The binder, a nanobody, covers a patch of a DUF7253 domain-containing protein where a short helix and the loop that follows it meet several β-strands. All structures and binding outcomes here come from prediction; none has been measured.

Target sequence: MARFYGIVGFGNTVEVRPGVMEDVIVEKPYYGDVLRPARSFEQGEKVISDVTASNRISVVADDYANENVFAIRFVEWKGVLWSVSNVEEQRPRLIFRLGEVYNGPRAPAPDSGDE

Starting nanobody: QVQLQESGGGLVQAGGSLTLSCAVSGLSISLYDMGWFRQAPGKEREFVAAINGRIEFSYYTDSVKGRFTISRDNAKNTVFLQMNSLKPEDTAVYYCAAFGPSATLREIVRGEADYWGQGTQVTVSS

The predicted pose of the binder on its target:
Amino acid sequence: MARFYGIVGFGNTVEVRPGVMEDVIVEKPYYGDVLRPARSFEQGEKVISDVTASNRISVVADDYANENVFAIRFVEWKGVLWSVSNVEEQRPRLIFRLGEVYNGPRAPAPDSGDE
Amino acid sequence: QVQLQESGGGLVQAGGSLTLSCAVSGLSISLYDMGWFRQAPGKEREFVAAINGRIEFSYYTDSVKGRFTISRDNAKNTVFLQMNSLKPEDTAVYYCAAFGPSATLREIVRGEADYWGQGTQVTVSS
Repeated sequence: MARFYGIVGFGNTVEVRPGVMEDVIVEKPYYGDVLRPARSFEQGEKVISDVTASNRISVVADDYANENVFAIRFVEWKGVLWSVSNVEEQRPRLIFRLGEVYNGPRAPAPDSGDE
Repeated sequence: QVQLQESGGGLVQAGGSLTLSCAVSGLSISLYDMGWFRQAPGKEREFVAAINGRIEFSYYTDSVKGRFTISRDNAKNTVFLQMNSLKPEDTAVYYCAAFGPSATLREIVRGEADYWGQGTQVTVSS
């Protein structure tokens, strides 16, 4: 198992106008492990390249992650934000199955431009 | 006005199966977390299952894991509870509930829902 350290994004859906909902994202870093990838092997000469294993990321959950698991949006892994397709709880861990590349909103940038 | 209407309850023998439905009007279930609760006579209402509105994530109380499956059909705006391997202790009135889009897991498990259905009776005979 490889170690994991990355950003996990949680959404908070708010009404910005009557009937109009918008996601406000909270991002927090988590430690954990990259779980065994789904087995991808070929016998013979073919290159194993396109078997898309849904990677699973196990994080050590804090109170925030446990409280907000229903609001998960993405996990950062290998410099890419991945949507989450499935969650499994195995206390004290949350296990995220990564889905497609996440193209939704991010948390606002830190206030670094003015100061 | 939001309405949650449960159906599918009834009398069934132990080991049997039932499917409960919760037809929802006045809100879109794809924007809410949806849950099922139950209340046996003389007991407090207890959490059974919840399904996330956005992703494939469902959460179950321990006593129903492996036997019950919560699901949804966004096109019909309907939530389901498939109950298999029913036991007499599953006898209760079952309620559908809808939670606002920012509900925490604790709020869901405690039944702090924005909307409730009227309930449907499930009776499991031994």

Residues are numbered sequentially along each chain, not by an antibody scheme. The target's patch includes helix residues N66 to N68, loop residues V69 to I72, and strand residues G11 to T13, D23, R73, V84 to V87 and E89. Substitutions are always in the binder, and each variant is built on and compared with the running best, initially the starting nanobody.

## Variant 1

What does I55F+F57Y+S102N do to the starting design?

Result: Predicted affinity is higher, and this becomes the running best. In CDR2, I55 only grazes target I72, V84, S85 and V87, whereas the larger F55 packs against them. Y57 keeps the old ring's contacts with target V69, F70 and V87. In CDR3, N102 retains hydrogen bonds to target N12 and T13 and adds packing. Binder E56 also gains a backbone hydrogen bond to target V87. Tighter packing may explain the gain, but no substitution can be credited individually.

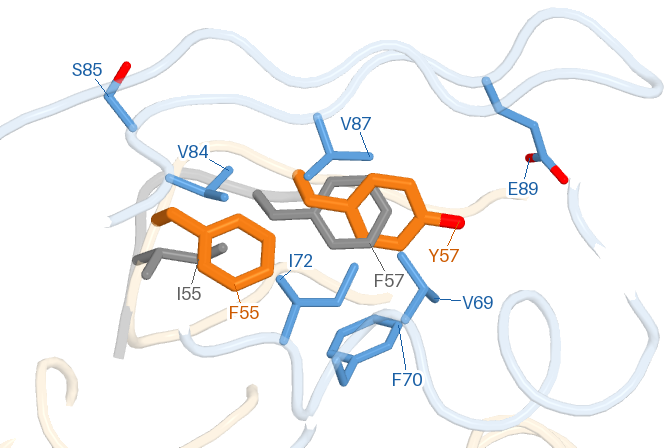
I55F and F57Y near target V69, F70, I72 and V87, with old side chains gray, new ones orange and target residues blue. Only one of the repeated predictions is pictured each time, with dashes for its possible hydrogen bonds; the text goes by what most predictions agree on, which may be fewer bonds.

## Variant 2

How does E56Y+T104H compare?

Result: It ranks worse. Y56 preserves the backbone pairing with target S85 and V87 but loses glutamate's hydrogen bonding to N86. H104 gives up threonine's hold on target E67 and bonds to N12 and N68 instead. Either change could be responsible.

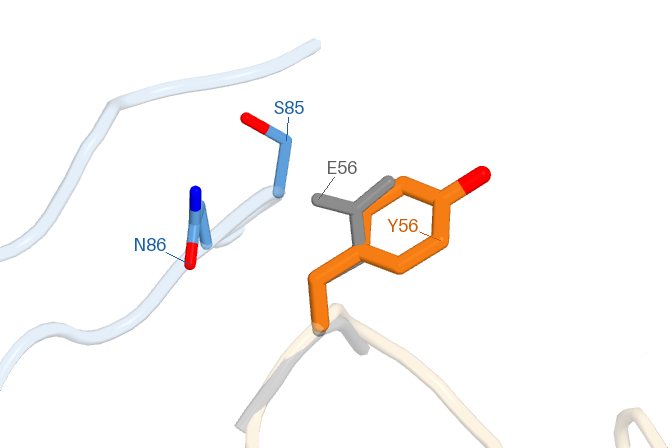
E56Y beside target S85 and N86.

## Variant 3

What happens with F55W+E56L?

Result: Computed binding goes down sharply, and no reliable pose emerges. Tryptophan may be too bulky for the space F55 fills between target I72 and V87, while leucine's side chain cannot hydrogen-bond to target N86 as E56 does.

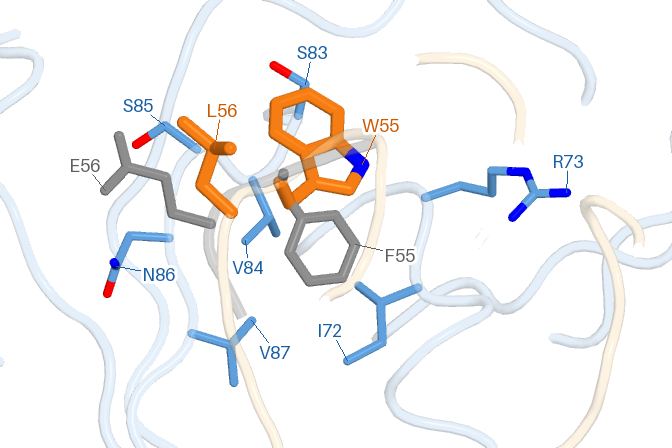
F55W and E56L laid onto the earlier pose, near target I72 and V84 to V87.

## Variant 4

How does E56Y+Y57E fare?

Result: The pair is predicted to be severely damaging, leaving the binder's placement uncertain. Y56 was compatible with a pose in variant 2, so suspicion falls on E57. It replaces a ring lying against target V69, F70 and V87 with a negative charge, near the target's own acidic E89.

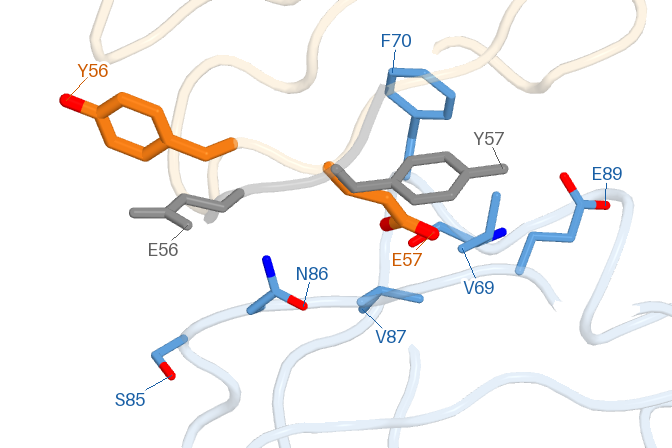
Y57E and E56Y laid onto the earlier pose, near target V69, F70, N86, V87 and E89.

## Variant 5

What is the effect of P101D+L105Y in CDR3?

Result: This variant ranks far worse and cannot be placed with confidence. P101 only brushes target T13, while L105 packs against target E67 and shares a backbone hydrogen bond with it. Tyrosine may crowd the helix, or aspartate may disturb CDR3; the two effects cannot be separated.

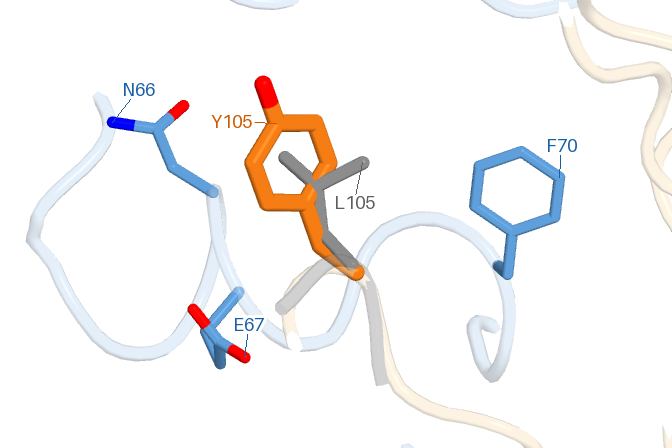
L105Y laid onto the earlier pose, beside target N66, E67 and F70.

## Variant 6

What does P101I do?

Result: It is predicted to be tolerated, with no clear gain, and is not carried forward. Isoleucine packs against target T13 more fully than proline, and binder Y57 reaches target E89, yet these additions seem to count for little. Proline itself appears dispensable here.

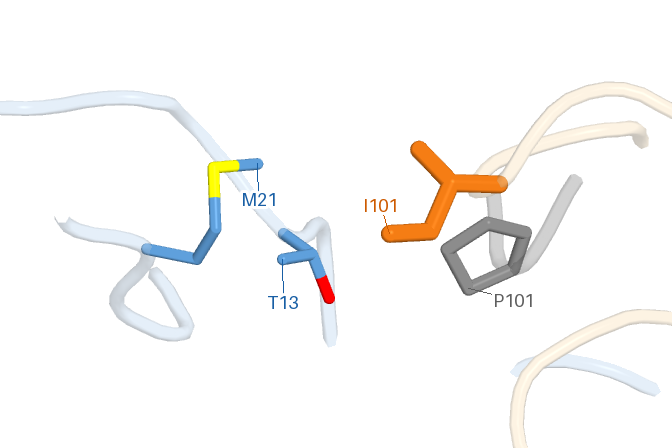
P101I near target T13 and M21.

## Variant 7

How does the design respond to R54I?

Result: Predicted affinity is much lower, with no dependable pose. R54 in CDR2 packs against target R73, so removing it might seem to relieve a repulsion. But arginines can stack, and R54 forms a salt bridge with target D23 in the starting design. A short, branched hydrocarbon probably suits this charged spot poorly.

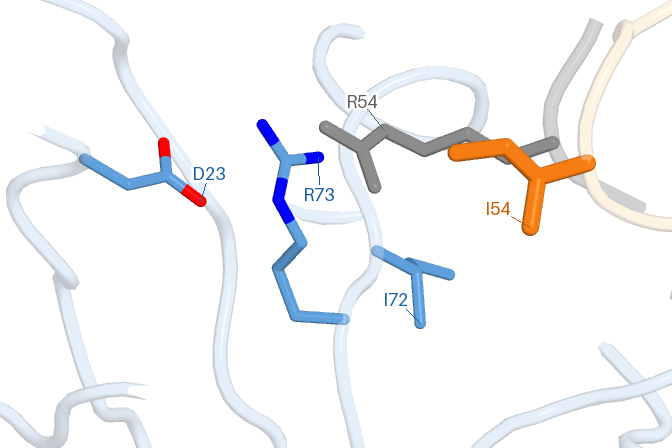
R54I near target D23, I72 and R73.

## Variant 8

What follows from N52D?

Result: The variant underperforms badly in silico and has no convincing pose. N52 in CDR2 packs against target F70 and hydrogen-bonds to its backbone. Aspartate is nearly the same shape, so the likely trouble is a negative charge pressed against an aromatic ring and the neighbouring backbone.

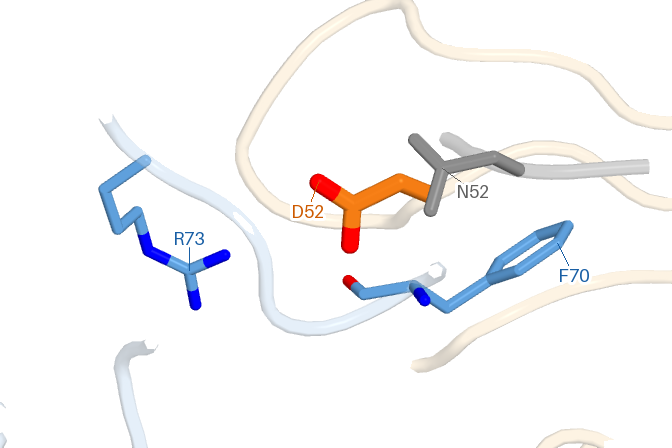
N52D near target F70 and R73.

## Variant 9

What difference does G100N make?

Result: Computed binding goes up by a large margin, giving a new running best. G100 has no lasting contact with the target, and N100 only skims target T13. The visible change is at binder N102, which now packs against target G11 and hydrogen-bonds to D23 and T13, giving up its bond to the T13 backbone. Replacing flexible glycine may settle CDR3 into a shape that positions N102 better.

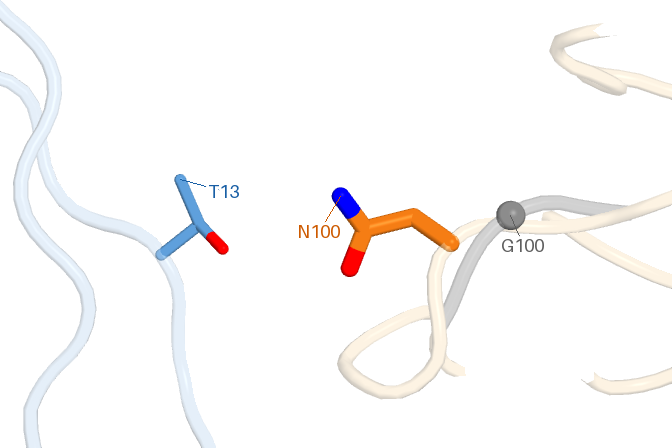
G100N beside target T13.

## Variant 10

How does D33Q+R106Y perform?

Result: It ranks far worse. Q33 in CDR1 packs against target F70 as aspartate does. Y106 still touches target E67 but loses arginine's salt bridge and the backbone hydrogen bond, a plausible cause. Elsewhere, binder Y59 leaves target F70 and N102 leaves target G11, so the disturbance may be wider.

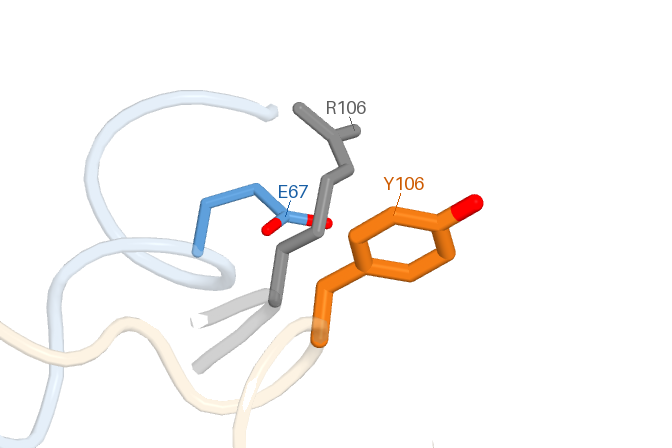
R106Y beside target E67.

## Variant 11

What does F55Y+R106K change?

Result: Predicted affinity is lower. Y55 keeps phenylalanine's packing and adds hydrogen bonds to the target backbone from V69 to I72, though burying a hydroxyl costs it contact with water. K106 keeps the positive charge but not the salt bridge to target E67. Either conservative substitution could account for the drop.

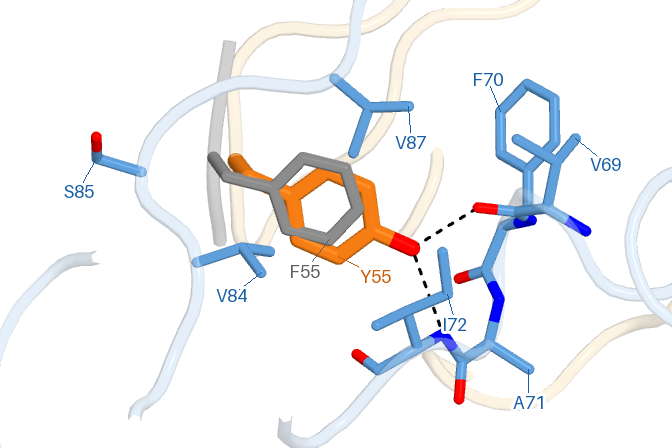
F55Y among target V69 to I72, V84, S85 and V87.

## Variant 12

What is the effect of D33N?

Result: The ranking is essentially unchanged, and the running best stays. N33 packs against target F70 just as D33 does, suggesting that the charge is unnecessary. Binder Y57 gains a hydrogen bond to target E89, with no evident benefit.

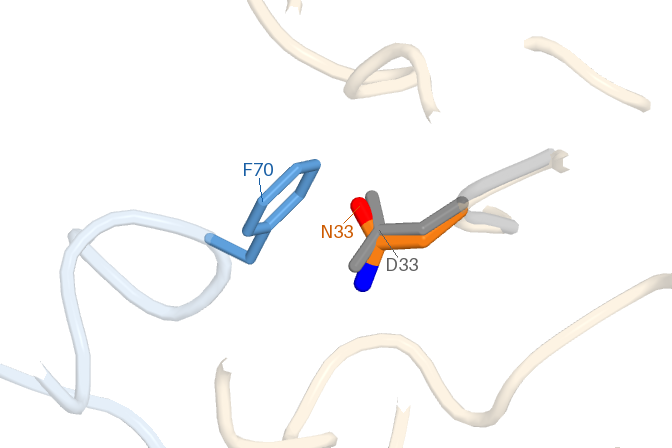
D33N beside target F70.

## Variant 13

How does F55D+L105V compare?

Result: Computed binding falls steeply, and the pose is unresolved. Aspartate puts a charge where F55 meets the target's nonpolar I72, V84 and V87. Valine shortens a side chain that packs against target E67 and F70. Both look unfavorable, but neither is tested alone.

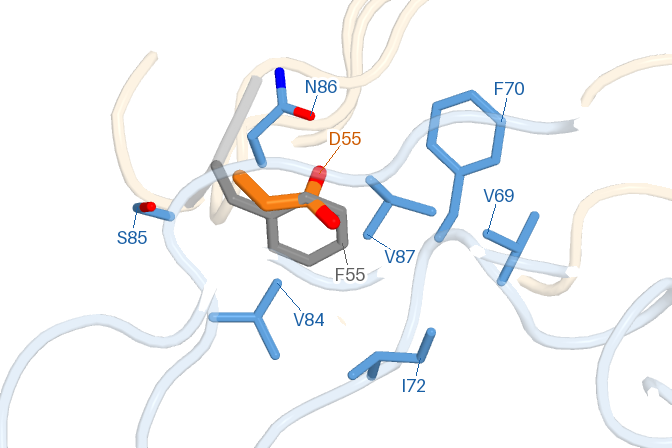
F55D laid onto the earlier pose, near target I72, V84, S85 and V87.

## Variant 14

What happens with Y59I+N102G+T104I?

Result: The trio underperforms in silico. I59 still packs against target F70. G102, lacking a side chain, loses asparagine's hydrogen bonds to target N12, T13, D23 and R73. I104 touches target E67 but has no hydroxyl to bond with it. The lost polar contacts are the likeliest explanation.

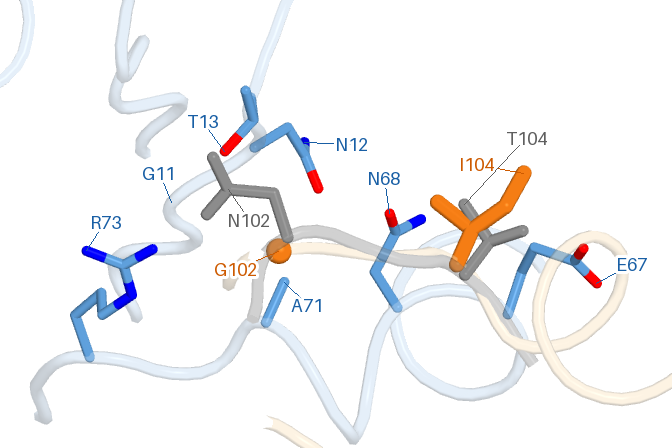
N102G and T104I near target N12, T13, E67 and R73.

## Variant 15

How does D33G+R54L+Y57F fare?

Result: It is predicted to be highly damaging, and no trustworthy pose is found. G33 removes a side chain from target F70, while F57 restores the starting residue. L54 replaces the arginine beside target R73 with a hydrocarbon, echoing variant 7, which makes it the leading suspect without proving the case.

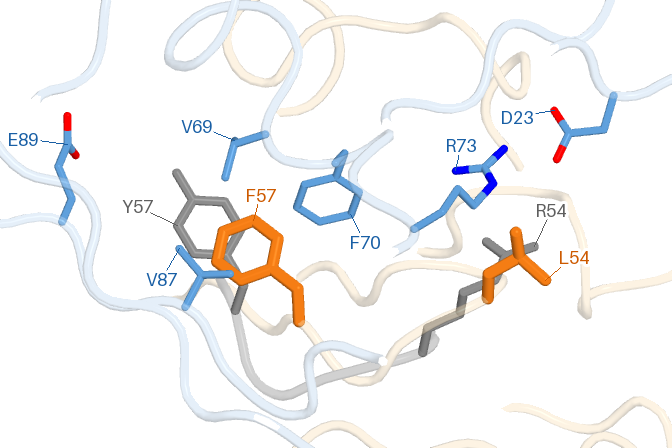
Y57F and R54L near target D23, V69, F70, R73 and V87.

## Variant 16

What does R106L do?

Result: Predicted affinity is far lower. Arginine's salt bridge, packing and backbone hydrogen bond with target E67 all disappear, as leucine makes no sustained contact. Binder T104 lets go of E67 too. This single substitution suggests that R106 holds this stretch of CDR3 against the helix.

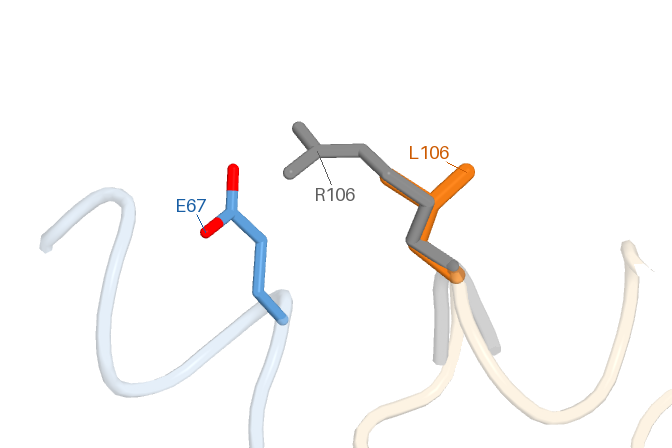
R106L near target E67.

## Variant 17

What comes of D33N+L105F+R106N?

Result: This combination ranks much worse. F105 extends leucine's packing to target V69, but N33 now only grazes target F70, and binder N102 loses a hydrogen bond to target T13. N106 hydrogen-bonds to target E67 without the salt bridge. Since D33N alone is tolerated, the CDR3 substitutions are the likelier cause.

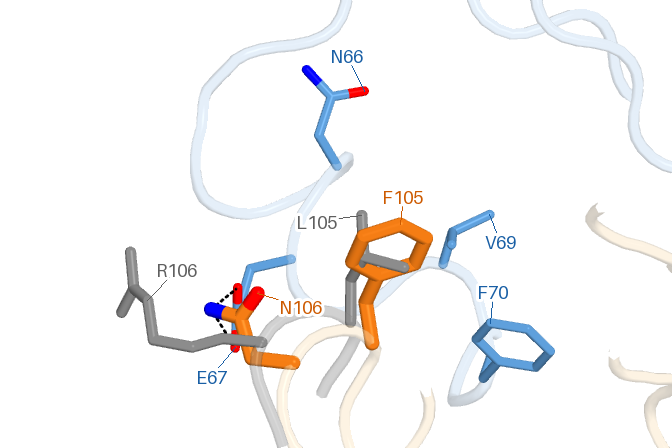
L105F and R106N near target N66, E67, V69 and F70.

## Variant 18

How does D33N+N52A perform?

Result: It outperforms the running best in silico and replaces it. N33 and A52 both pack against target F70, although alanine gives up the hydrogen bond to its backbone. Binder F55 gains packing on target V69 and F70, and Y57 bonds to target E89, while L105 loses contact with F70. D33N alone makes no difference, so N52A appears to matter, by itself or in partnership. A small, nonpolar residue may let CDR2 sit more snugly around F70.

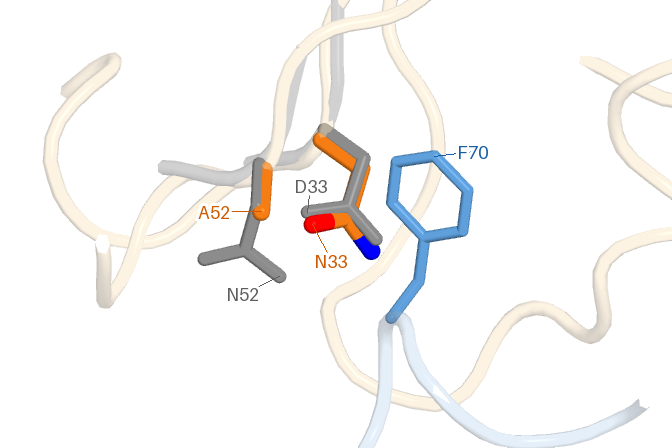
N52A and D33N beside target F70.

## What this target wants

The best design overall is variant 18, which carries D33N+N52A+I55F+F57Y+G100N+S102N. It ranks far better than the start, and its interface is predicted with confidence.

Final nanobody: QVQLQESGGGLVQAGGSLTLSCAVSGLSISLYNMGWFRQAPGKEREFVAAIAGRFEYSYYTDSVKGRFTISRDNAKNTVFLQMNSLKPEDTAVYYCAAFNPNATLREIVRGEADYWGQGTQVTVSS

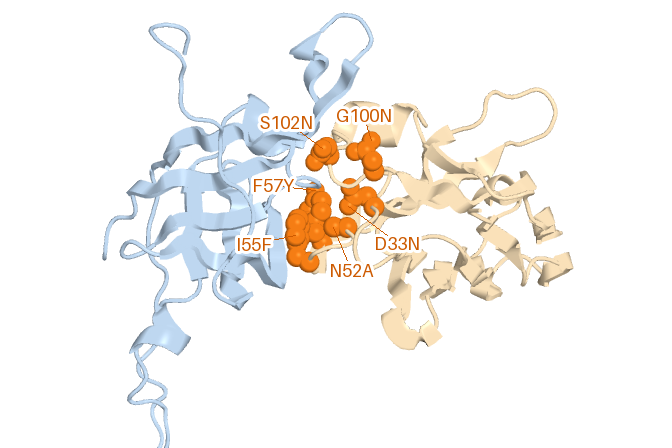
The whole final complex, with the target pale blue, the binder pale orange and side chains that differ from the start as orange spheres.

The predictions favor a close, uncharged enclosure for target F70, formed by binder N33, A50, A52, F55, Y57, Y59 and I108. Alanine suits position 52, and aspartate there is strongly disfavored. Phenylalanine at 55 and an aromatic ring at 57 cover the nonpolar surface around target V69, I72 and V87. Variants with acids at either position, or tryptophan or tyrosine at 55, rank worse, though each carries a second substitution.

Around this core, the predictions favor polar side chains. E56 pairs its backbone with the target's S85 to V87 strand and hydrogen-bonds to N86. N102 bonds to target N12, T13, D23 and R73, apparently helped by asparagine in place of glycine at 100. Position 101 accepts proline or isoleucine.

Binder T104, L105 and R106 hold target E67. Every variant that replaces R106 ranks worse, although its salt bridge is not evident in the final model. Arginine is also favored at 54, despite the like charge of target R73. The predictions argue against trading either arginine for a hydrocarbon side chain.